The target is UPF0201 protein DPC56_05035 from Methanobacteriales, or possibly one domain of it: MECEVKIKTRINATENPRKVLESVLNIFPKIEIKETDNLIQGGGGIEVLEELRESLEERRIRSTARKILYENRIGLKTTFYLNKQAAFIGKVNILEEEISPLGDIKVELISENLKEVIDWLAPKIEDEPQSN

The starting binder is an antibody Fv: VH: QVQLQESGPGLVKPSQTLSLTCSFSGFSLNSIFNEVGWIRQPSGKGLEWLAHIQYQNIQYYNPSLKSRLTISKDTSKNQVSLKITSVTAADTAVYFCARQYLVPIGIESWGQGTLVTVSS VL: DIQMTQSTSSLSASVGDRVTITCRASQSSKHFNNWYQQKPGKAVKLLIYWVYRLQSGVPSRFSGSGSGTDYTLTISSLQQEDFATYFCQQTIDDLYTFGQGTKLEIK

Computed backbone of the complex, before any changes:
Amino acid sequence: MECEVKIKTRINATENPRKVLESVLNIFPKIEIKETDNLIQGGGGIEVLEELRESLEERRIRSTARKILYENRIGLKTTFYLNKQAAFIGKVNILEEEISPLGDIKVELISENLKEVIDWLAPKIEDEPQSN
Amino acid sequence: QVQLQESGPGLVKPSQTLSLTCSFSGFSLNSIFNEVGWIRQPSGKGLEWLAHIQYQNIQYYNPSLKSRLTISKDTSKNQVSLKITSVTAADTAVYFCARQYLVPIGIESWGQGTLVTVSS
Amino acid sequence: DIQMTQSTSSLSASVGDRVTITCRASQSSKHFNNWYQQKPGKAVKLLIYWVYRLQSGVPSRFSGSGSGTDYTLTISSLQQEDFATYFCQQTIDDLYTFGQGTKLEIK
Repeated sequence: MECEVKIKTRINATENPRKVLESVLNIFPKIEIKETDNLIQGGGGIEVLEELRESLEERRIRSTARKILYENRIGLKTTFYLNKQAAFIGKVNILEEEISPLGDIKVELISENLKEVIDWLAPKIEDEPQSN
Repeated sequence: QVQLQESGPGLVKPSQTLSLTCSFSGFSLNSIFNEVGWIRQPSGKGLEWLAHIQYQNIQYYNPSLKSRLTISKDTSKNQVSLKITSVTAADTAVYFCARQYLVPIGIESWGQGTLVTVSS
Repeated sequence: DIQMTQSTSSLSASVGDRVTITCRASQSSKHFNNWYQQKPGKAVKLLIYWVYRLQSGVPSRFSGSGSGTDYTLTISSLQQEDFATYFCQQTIDDLYTFGQGTKLEIK
């Protein structure tokens, strides 16, 4: 299952760049990082999502993530955001848009099989079939 | 393309202040990704990080030596300076200037080092 | 204060051997454990950053691993040019700490 993962987050003048990088690595430890002026950018294949997928096993967070991933689809791409402060302490706080004054971690998923990627990353929580 | 060169007195008497200057090229301290710092190595011993400084003049010091260290920069000259007060024979070492970079986080580029001997 | 311990100060090995050098930290940095190589008369060289990532230009026989407070540098098939002193290093809160070094010598 192929997926291109791209991330981007700003490093503002009032932020410690090491802590911003640590926020990204806490959620995406396998990501390949490259930097540009005042930005951390990174990417990789589906393997970069494995740790995020584990964090999304919590039922409440997974349902929110699934909704955002499906609603933000445009063609072969979907987009979500992670709160930087939460990511610094290793917590996933997923957002449908960038809202923090210092910016958030933008994540783009690009795949010809995007539905399969979303279903793998944030499986639907389904009730068991009812008898009677 | 990144180059760093240390300049120092070679010989310093005990109790005096050791002053070192690092001149560098190929990068600027005006970028938040570049930091310049100092590492020393006494003969036959390991590496000891001393200090580094970033573009916002934020300074970080080895806690065991902090009371004796002062790091500063002159951005217009692409220079970083280190002072060590009240030197003793234990401060005899090769002193390296180095570029510390955010990505990868590590000490990526080192000068060739300058020997400083503390002796009467 | 962070302390880094390389319990082995000297290691003897032959060309072709698999060599492992260990490093223990008093405190975990999570991501920012690095390895350096130093040879006499040569610049200190960054080999491994962020625990396991290989610096550009470093041969693939070098690898890093670890978690928590325990970290290793592995050379899968030792070459003549790999005889050197190896230092681990961590960064926590913008403070840098080196291990004492492990000298790798010809057996």

Numbering runs sequentially along each chain. All structures and binding effects here are computed predictions, not measurements.

The site includes a target helix bearing Pro17, Arg18, Leu21, Glu22, Leu25 and Asn26, a strand bearing Ile33 and Glu35, and neighboring loops. Heavy-chain CDR-H3 spans helix and strand, while CDR-H1 lies against target Ile11 and residues 35 to 38. The light chain sets aromatic rings on the helix and aspartates beside target Arg18.

## Round 1: CDR-H3 and CDR-L3

When heavy-chain V103F and light-chain D93Q and D94Q are modeled, the complex is destabilized, so the starting design remains the current lead. Neutral glutamines cannot reproduce the aspartates' salt bridges to target Arg18, and position 94 loses its hydrogen bond to target Asn16. Heavy-chain Phe103 keeps target Ile33 but leaves Glu35. Lost charge pairing is a plausible cause, though it is not isolated.

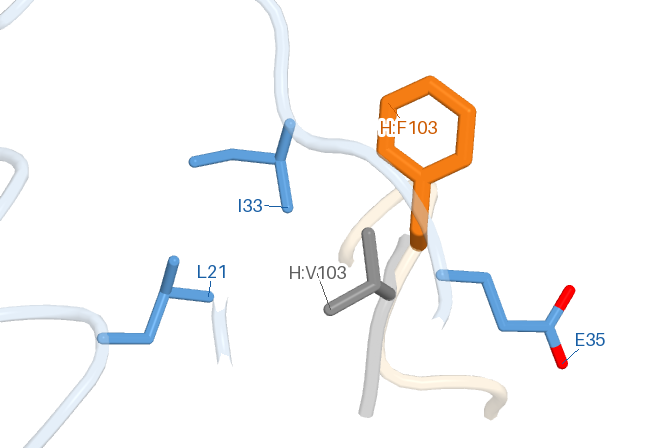
Heavy-chain V103F is shown with the old side chain gray, the new one orange, and target Leu21, Ile33 and Glu35 blue. Each close-up shows one of several predicted models, with close polar atoms joined by dashes; the text counts only contacts that most of the models share.

## Round 2: Light-chain His31

Light-chain H31L weakens predicted affinity and is dropped. Leucine still rests on target Leu25 but cannot make histidine's hydrogen bond to Asn26, and some packing elsewhere loosens. The position appears to need a polar group as well as bulk.

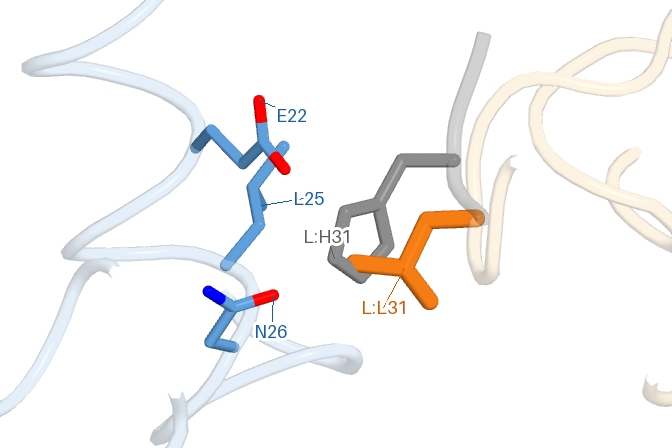
Light-chain H31L is shown with target Glu22, Leu25 and Asn26.

## Round 3: The heavy-chain loops

Think of heavy-chain S31N, Q59K and I105V as a predicted upgrade to binding; all enter the current lead. Positions 31 and 59 make no lasting target contact before or after. The smaller Val105 keeps target Arg18 but gives up Leu21, while light-chain Asp94 gains packing against that arginine. These contacts do not clearly explain the gain.

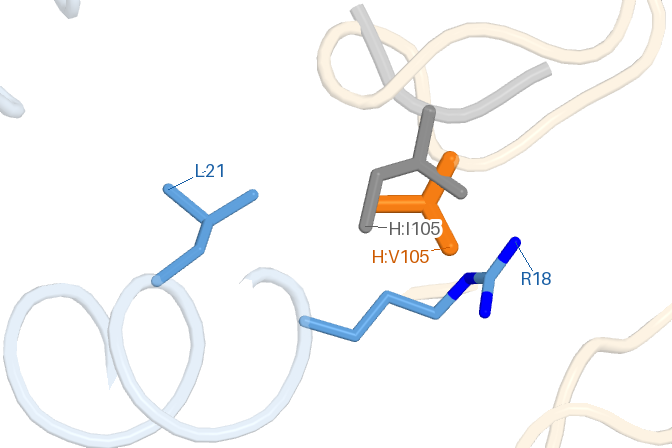
Heavy-chain I105V appears beside target Arg18 and Leu21.

## Round 4: CDR-H3 and CDR-L2

Carrying heavy-chain Y101H and V105D with light-chain W50F, the binder is predicted to bind much like the current lead, which stays. Heavy-chain His101 hydrogen-bonds to target Glu35, which tyrosine only grazes in the lead. However, Asp105 scarcely reaches target Arg18 despite its complementary charge, heavy-chain Glu35 loses its salt bridge to that arginine, and light-chain Phe50 falls short of target Ile33. Gains and losses may cancel.

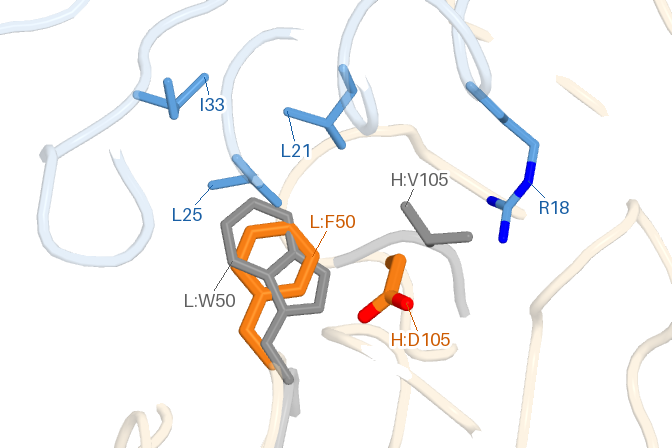
Light-chain W50F and heavy-chain V105D are drawn with target Arg18, Leu21, Leu25 and Ile33.

## Round 5: Heavy-chain 35, 55 and 107

Modeling heavy-chain E35A, Y55S and I107M stabilizes the complex, and all are carried forward. Alanine removes a salt bridge to target Arg18, and none of the new side chains steadily touches the target. Elsewhere, heavy-chain Ile32 gains packing against target Asn38, as does Phe33 against Pro17. The benefit may be indirect, arising from how the loops settle.

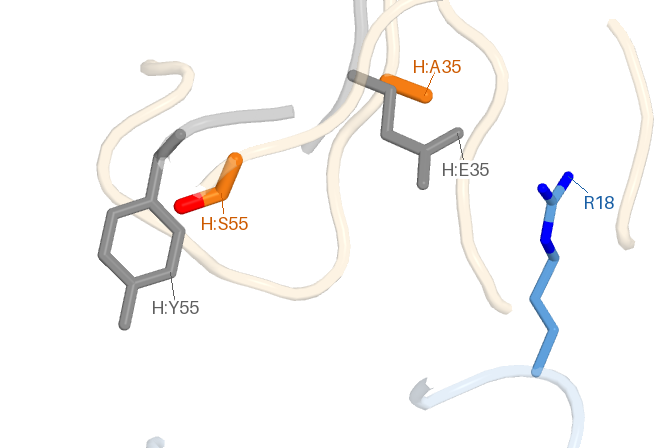
Heavy-chain E35A and Y55S are shown with target Arg18.

## Round 6: Within CDR-H3

Heavy-chain L102I, V103L and G106A together lower predicted affinity and are discarded. Ile102 retains target Pro17 and Leu21 but loses Arg18, Glu35 and Ile40. Leu103 spreads from target Ile33 onto Leu21, Lys34 and Glu35, so wider contact is no guarantee of improvement. Ala106 stays off the target, although replacing glycine could restrict the loop's shape.

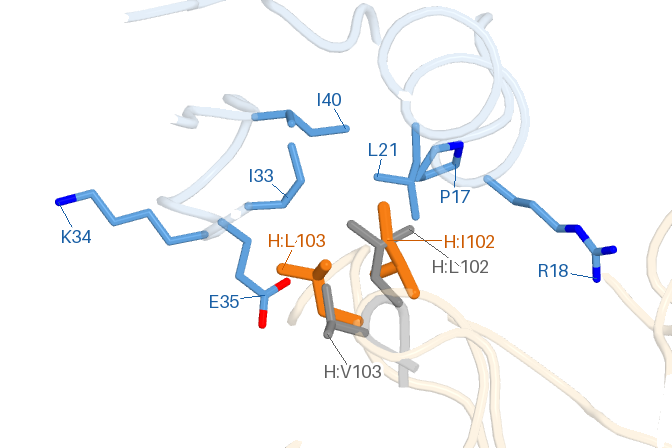
Heavy-chain L102I and V103L appear with target Pro17, Arg18, Leu21, Ile33, Lys34, Glu35 and Ile40.

## Round 7: Heavy-chain 33, 54 and 102

Heavy-chain F33K, Q54G and L102N amount to a large predicted downgrade and are rejected. In the current lead, Phe33 covers target Ile11, Pro17 and residues 35 to 37, Leu102 sits between helix and strand, and Gln54 brushes target Asn16 and Pro17. The variant cannot be placed reliably, so its contacts are unknown. Exchanging hydrophobic side chains for charged or polar ones probably removes important packing.

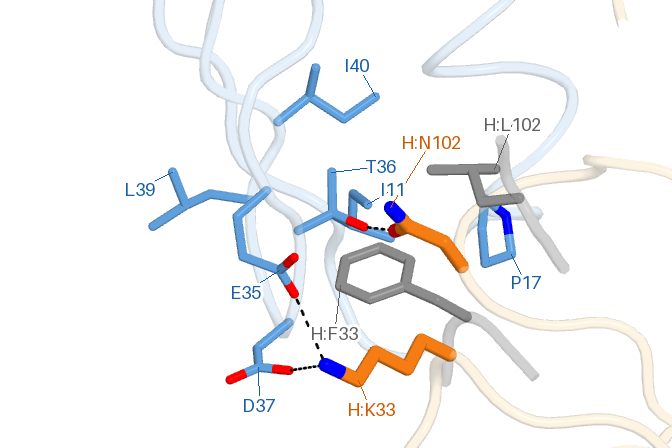
Heavy-chain F33K and L102N are drawn with target Ile11, Pro17, Glu35, Thr36, Asp37, Leu39 and Ile40.

## Round 8: Heavy-chain Leu102

With heavy-chain L102I alone, the binder is expected to bind about as well as the current lead, which is retained. Isoleucine keeps target Pro17, Arg18, Leu21 and Glu35, losing Ile40. This tolerance suggests that the loss in round 6 involves the accompanying mutations.

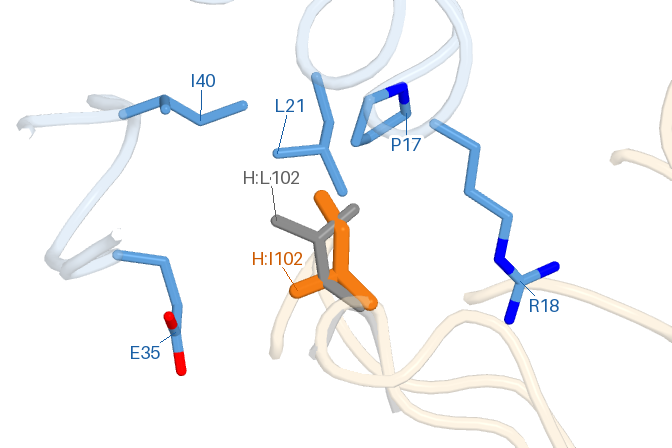
Heavy-chain L102I is shown with target Pro17, Arg18, Leu21, Glu35 and Ile40.

## Round 9: CDR-L2 and heavy-chain Val105

When heavy-chain V105F and light-chain W50L and R53K are modeled, the complex is less stable, and the lead stands. Heavy-chain Phe105 trades target Arg18 for Leu25. Light-chain Leu50 keeps only target Leu25, whereas tryptophan's broad ring also spans Leu21 and Ile33. Light-chain Lys53 gains a salt bridge to target Glu32 but loses the hydrogen bond to the Pro29 backbone. The new charge pair apparently cannot offset the losses.

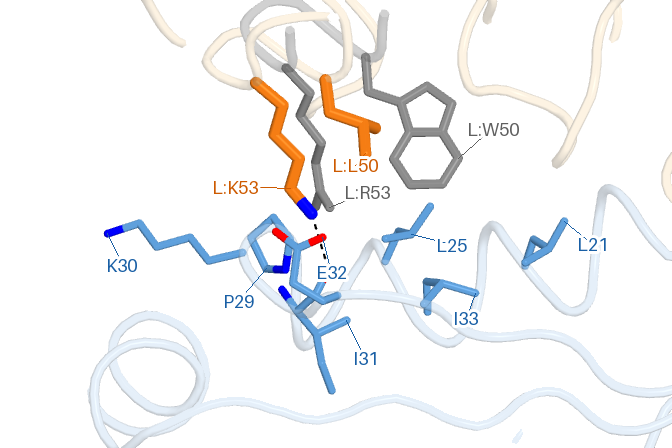
Light-chain R53K and W50L appear with target Leu21, Leu25 and Pro29 through Ile33.

## Round 10: CDR-H1, CDR-H2 and CDR-L1

Heavy-chain I32L and Y60L with light-chain H31L sharply weaken predicted affinity and are not kept. Heavy-chain Leu32 holds target Asn38 but loses Ile11 and Pro17. The other leucines, lacking polar groups, forfeit hydrogen bonds from heavy-chain Tyr60 to target Asn16 and from light-chain His31 to target Asn26. H31L is unfavorable alone in round 2 and probably contributes here.

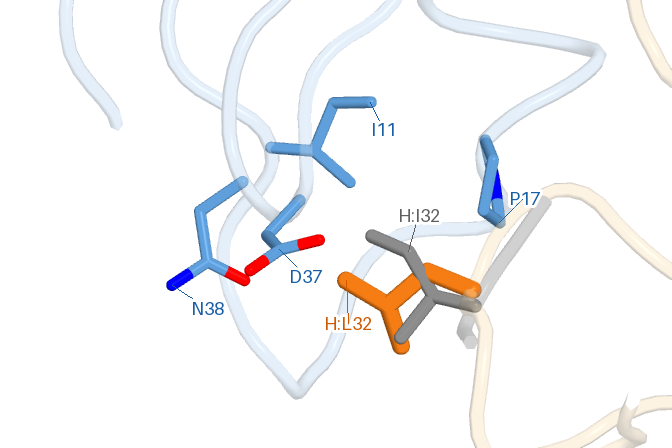
Heavy-chain I32L is drawn with target Ile11, Pro17, Asp37 and Asn38.

## Round 11: CDR-H2, CDR-H3 and CDR-L2

Think of heavy-chain Q56M and L102R with light-chain R53L as a predicted downgrade, leaving the lead unchanged. Heavy-chain Arg102 exchanges leucine's packing for a salt bridge to target Glu35 and a hydrogen bond to the Ile33 backbone. Heavy-chain Met56 moves from grazing target Ala13 to resting on Pro17, and light-chain Leu53 loses arginine's hydrogen bonds to the target backbone. The whole binder shifts, making individual effects hard to separate.

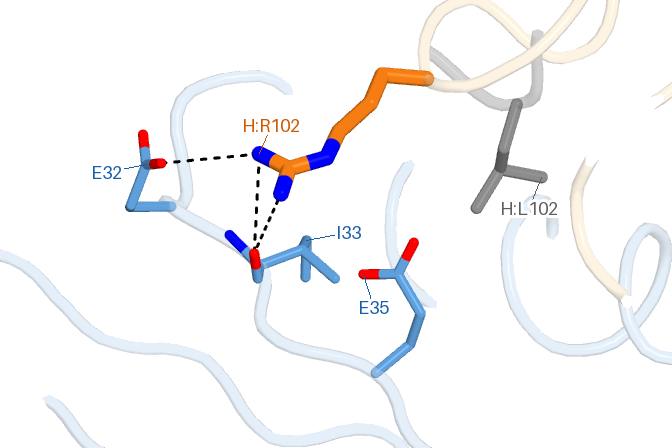
Heavy-chain L102R is shown with target Glu32, Ile33 and Glu35, with the old binder superimposed on the new pose.

## Round 12: CDR-H2, CDR-H3 and CDR-L3

Carrying heavy-chain Q54T and E108D with light-chain T91V, the binder is predicted to bind better and becomes the current lead. None of the new residues contacts the target consistently, and position 54 gives up its glancing contact with target Asn16 and Pro17. Heavy-chain Gln56 gains a hydrogen bond to the target Ala13 backbone, and light-chain Arg53 pairs with target Glu32, suggesting an indirect effect.

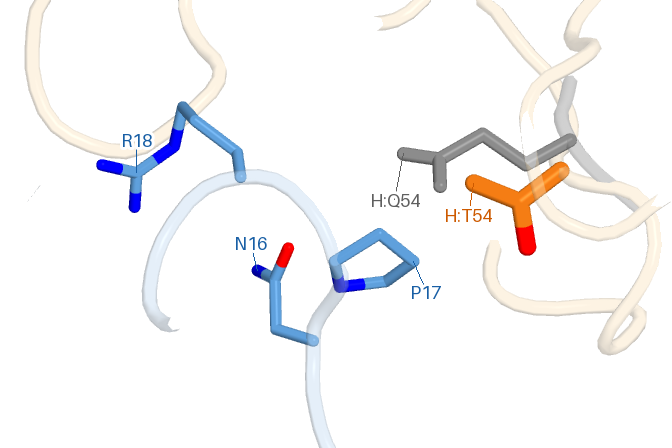
Heavy-chain Q54T appears with target Asn16, Pro17 and Arg18.

## Round 13: Heavy-chain Val105 and light-chain aromatics

Modeling heavy-chain V105I with light-chain F32L and Y52F greatly destabilizes the complex, so none is retained. Light-chain Phe32 lies across target Arg18, Glu22 and Leu25, whereas leucine reaches only Glu22. Heavy-chain Ile105 regains target Leu21, and light-chain Phe52 rests on target Pro29 without a hydroxyl to offer its backbone. Losing the ring along the helix is a likely, unisolated cause.

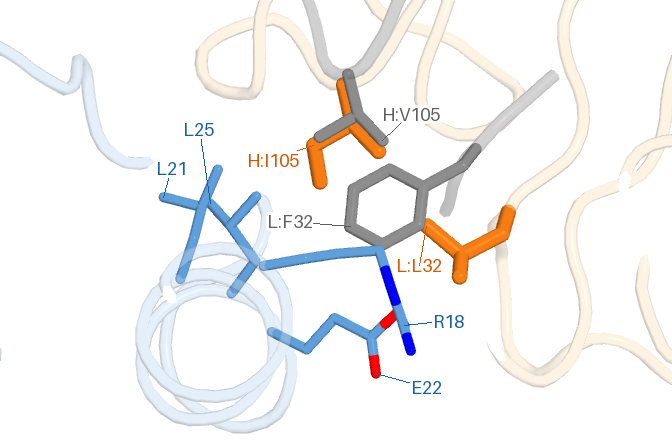
Light-chain F32L and heavy-chain V105I are drawn with target Arg18, Leu21, Glu22 and Leu25.

## Round 14: CDR-H2, CDR-L1 and CDR-L2

Heavy-chain Q56I with light-chain K30T and W50F greatly reduces predicted affinity, and the lead stays. Heavy-chain Ile56 cannot make glutamine's hydrogen bonds to the backbone of target Ala13 and Glu15. Light-chain Phe50 loses target Leu21 and Ile33, while position 30 remains peripheral. Because W50F also occurs in the neutral round 4, it cannot confidently take all the blame.

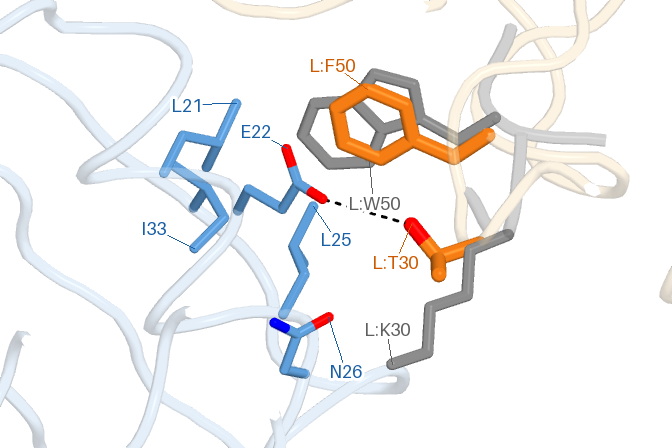
Light-chain W50F and K30T appear with target Leu21, Glu22, Leu25, Asn26 and Ile33.

## Round 15: Heavy-chain Leu102 revisited

Heavy-chain L102I is a predicted upgrade in this background and is kept. Leucine here touches target Pro17, Leu21 and Ile40; isoleucine gives up Ile40 but adds Arg18 and Glu35. In round 8 leucine already reaches both, which may explain why the same mutation is neutral there.

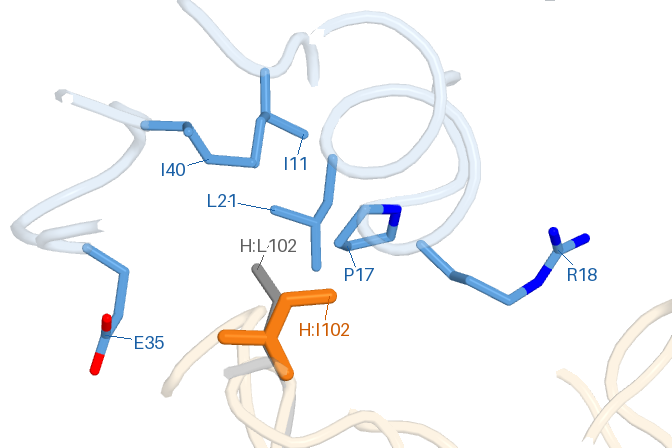
Heavy-chain L102I is shown with target Ile11, Pro17, Arg18, Leu21, Glu35 and Ile40.

## The resulting design

The best design overall is predicted to bind far better than the start: VH: QVQLQESGPGLVKPSQTLSLTCSFSGFSLNNIFNAVGWIRQPSGKGLEWLAHITSQNIKYYNPSLKSRLTISKDTSKNQVSLKITSVTAADTAVYFCARQYIVPVGMDSWGQGTLVTVSS VL: DIQMTQSTSSLSASVGDRVTITCRASQSSKHFNNWYQQKPGKAVKLLIYWVYRLQSGVPSRFSGSGSGTDYTLTISSLQQEDFATYFCQQVIDDLYTFGQGTKLEIK

It carries heavy-chain S31N, E35A, Q54T, Y55S, Q59K, L102I, I105V, I107M and E108D, plus light-chain T91V, and its interface is modeled with confidence.

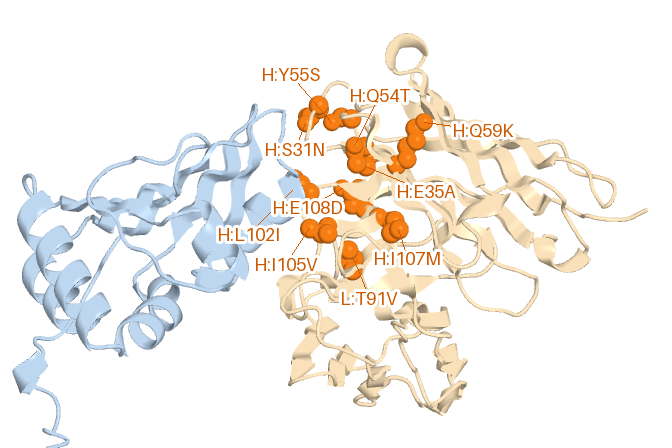
The final complex shows the target in pale blue, the binder in pale orange, and side chains differing from the start as orange spheres.

The predictions favor hydrophobic packing across the target's helix and strand. In the heavy chain, this means Ile32 and Phe33 against target Ile11, with branched aliphatic side chains at 102, 103 and 105. In the light chain, it means broad aromatics: Phe32 along the helix and Trp50 across target Leu21, Leu25 and Ile33.

Around this core, they favor polar partners: heavy-chain Gln56 and light-chain Tyr52 and Arg53 for the target backbone, heavy-chain Tyr101 for target Glu35, light-chain His31 for target Asn26, and light-chain Asp94 for target Asn16 and Arg18. They generally disfavor shrinking the aromatics, making these polar partners nonpolar, or placing polar or charged residues at heavy-chain 102, although most of that evidence comes from combined mutations. Predicted gains come from conservative aliphatic exchanges and from groups of mutations lying mostly outside direct contact with the target.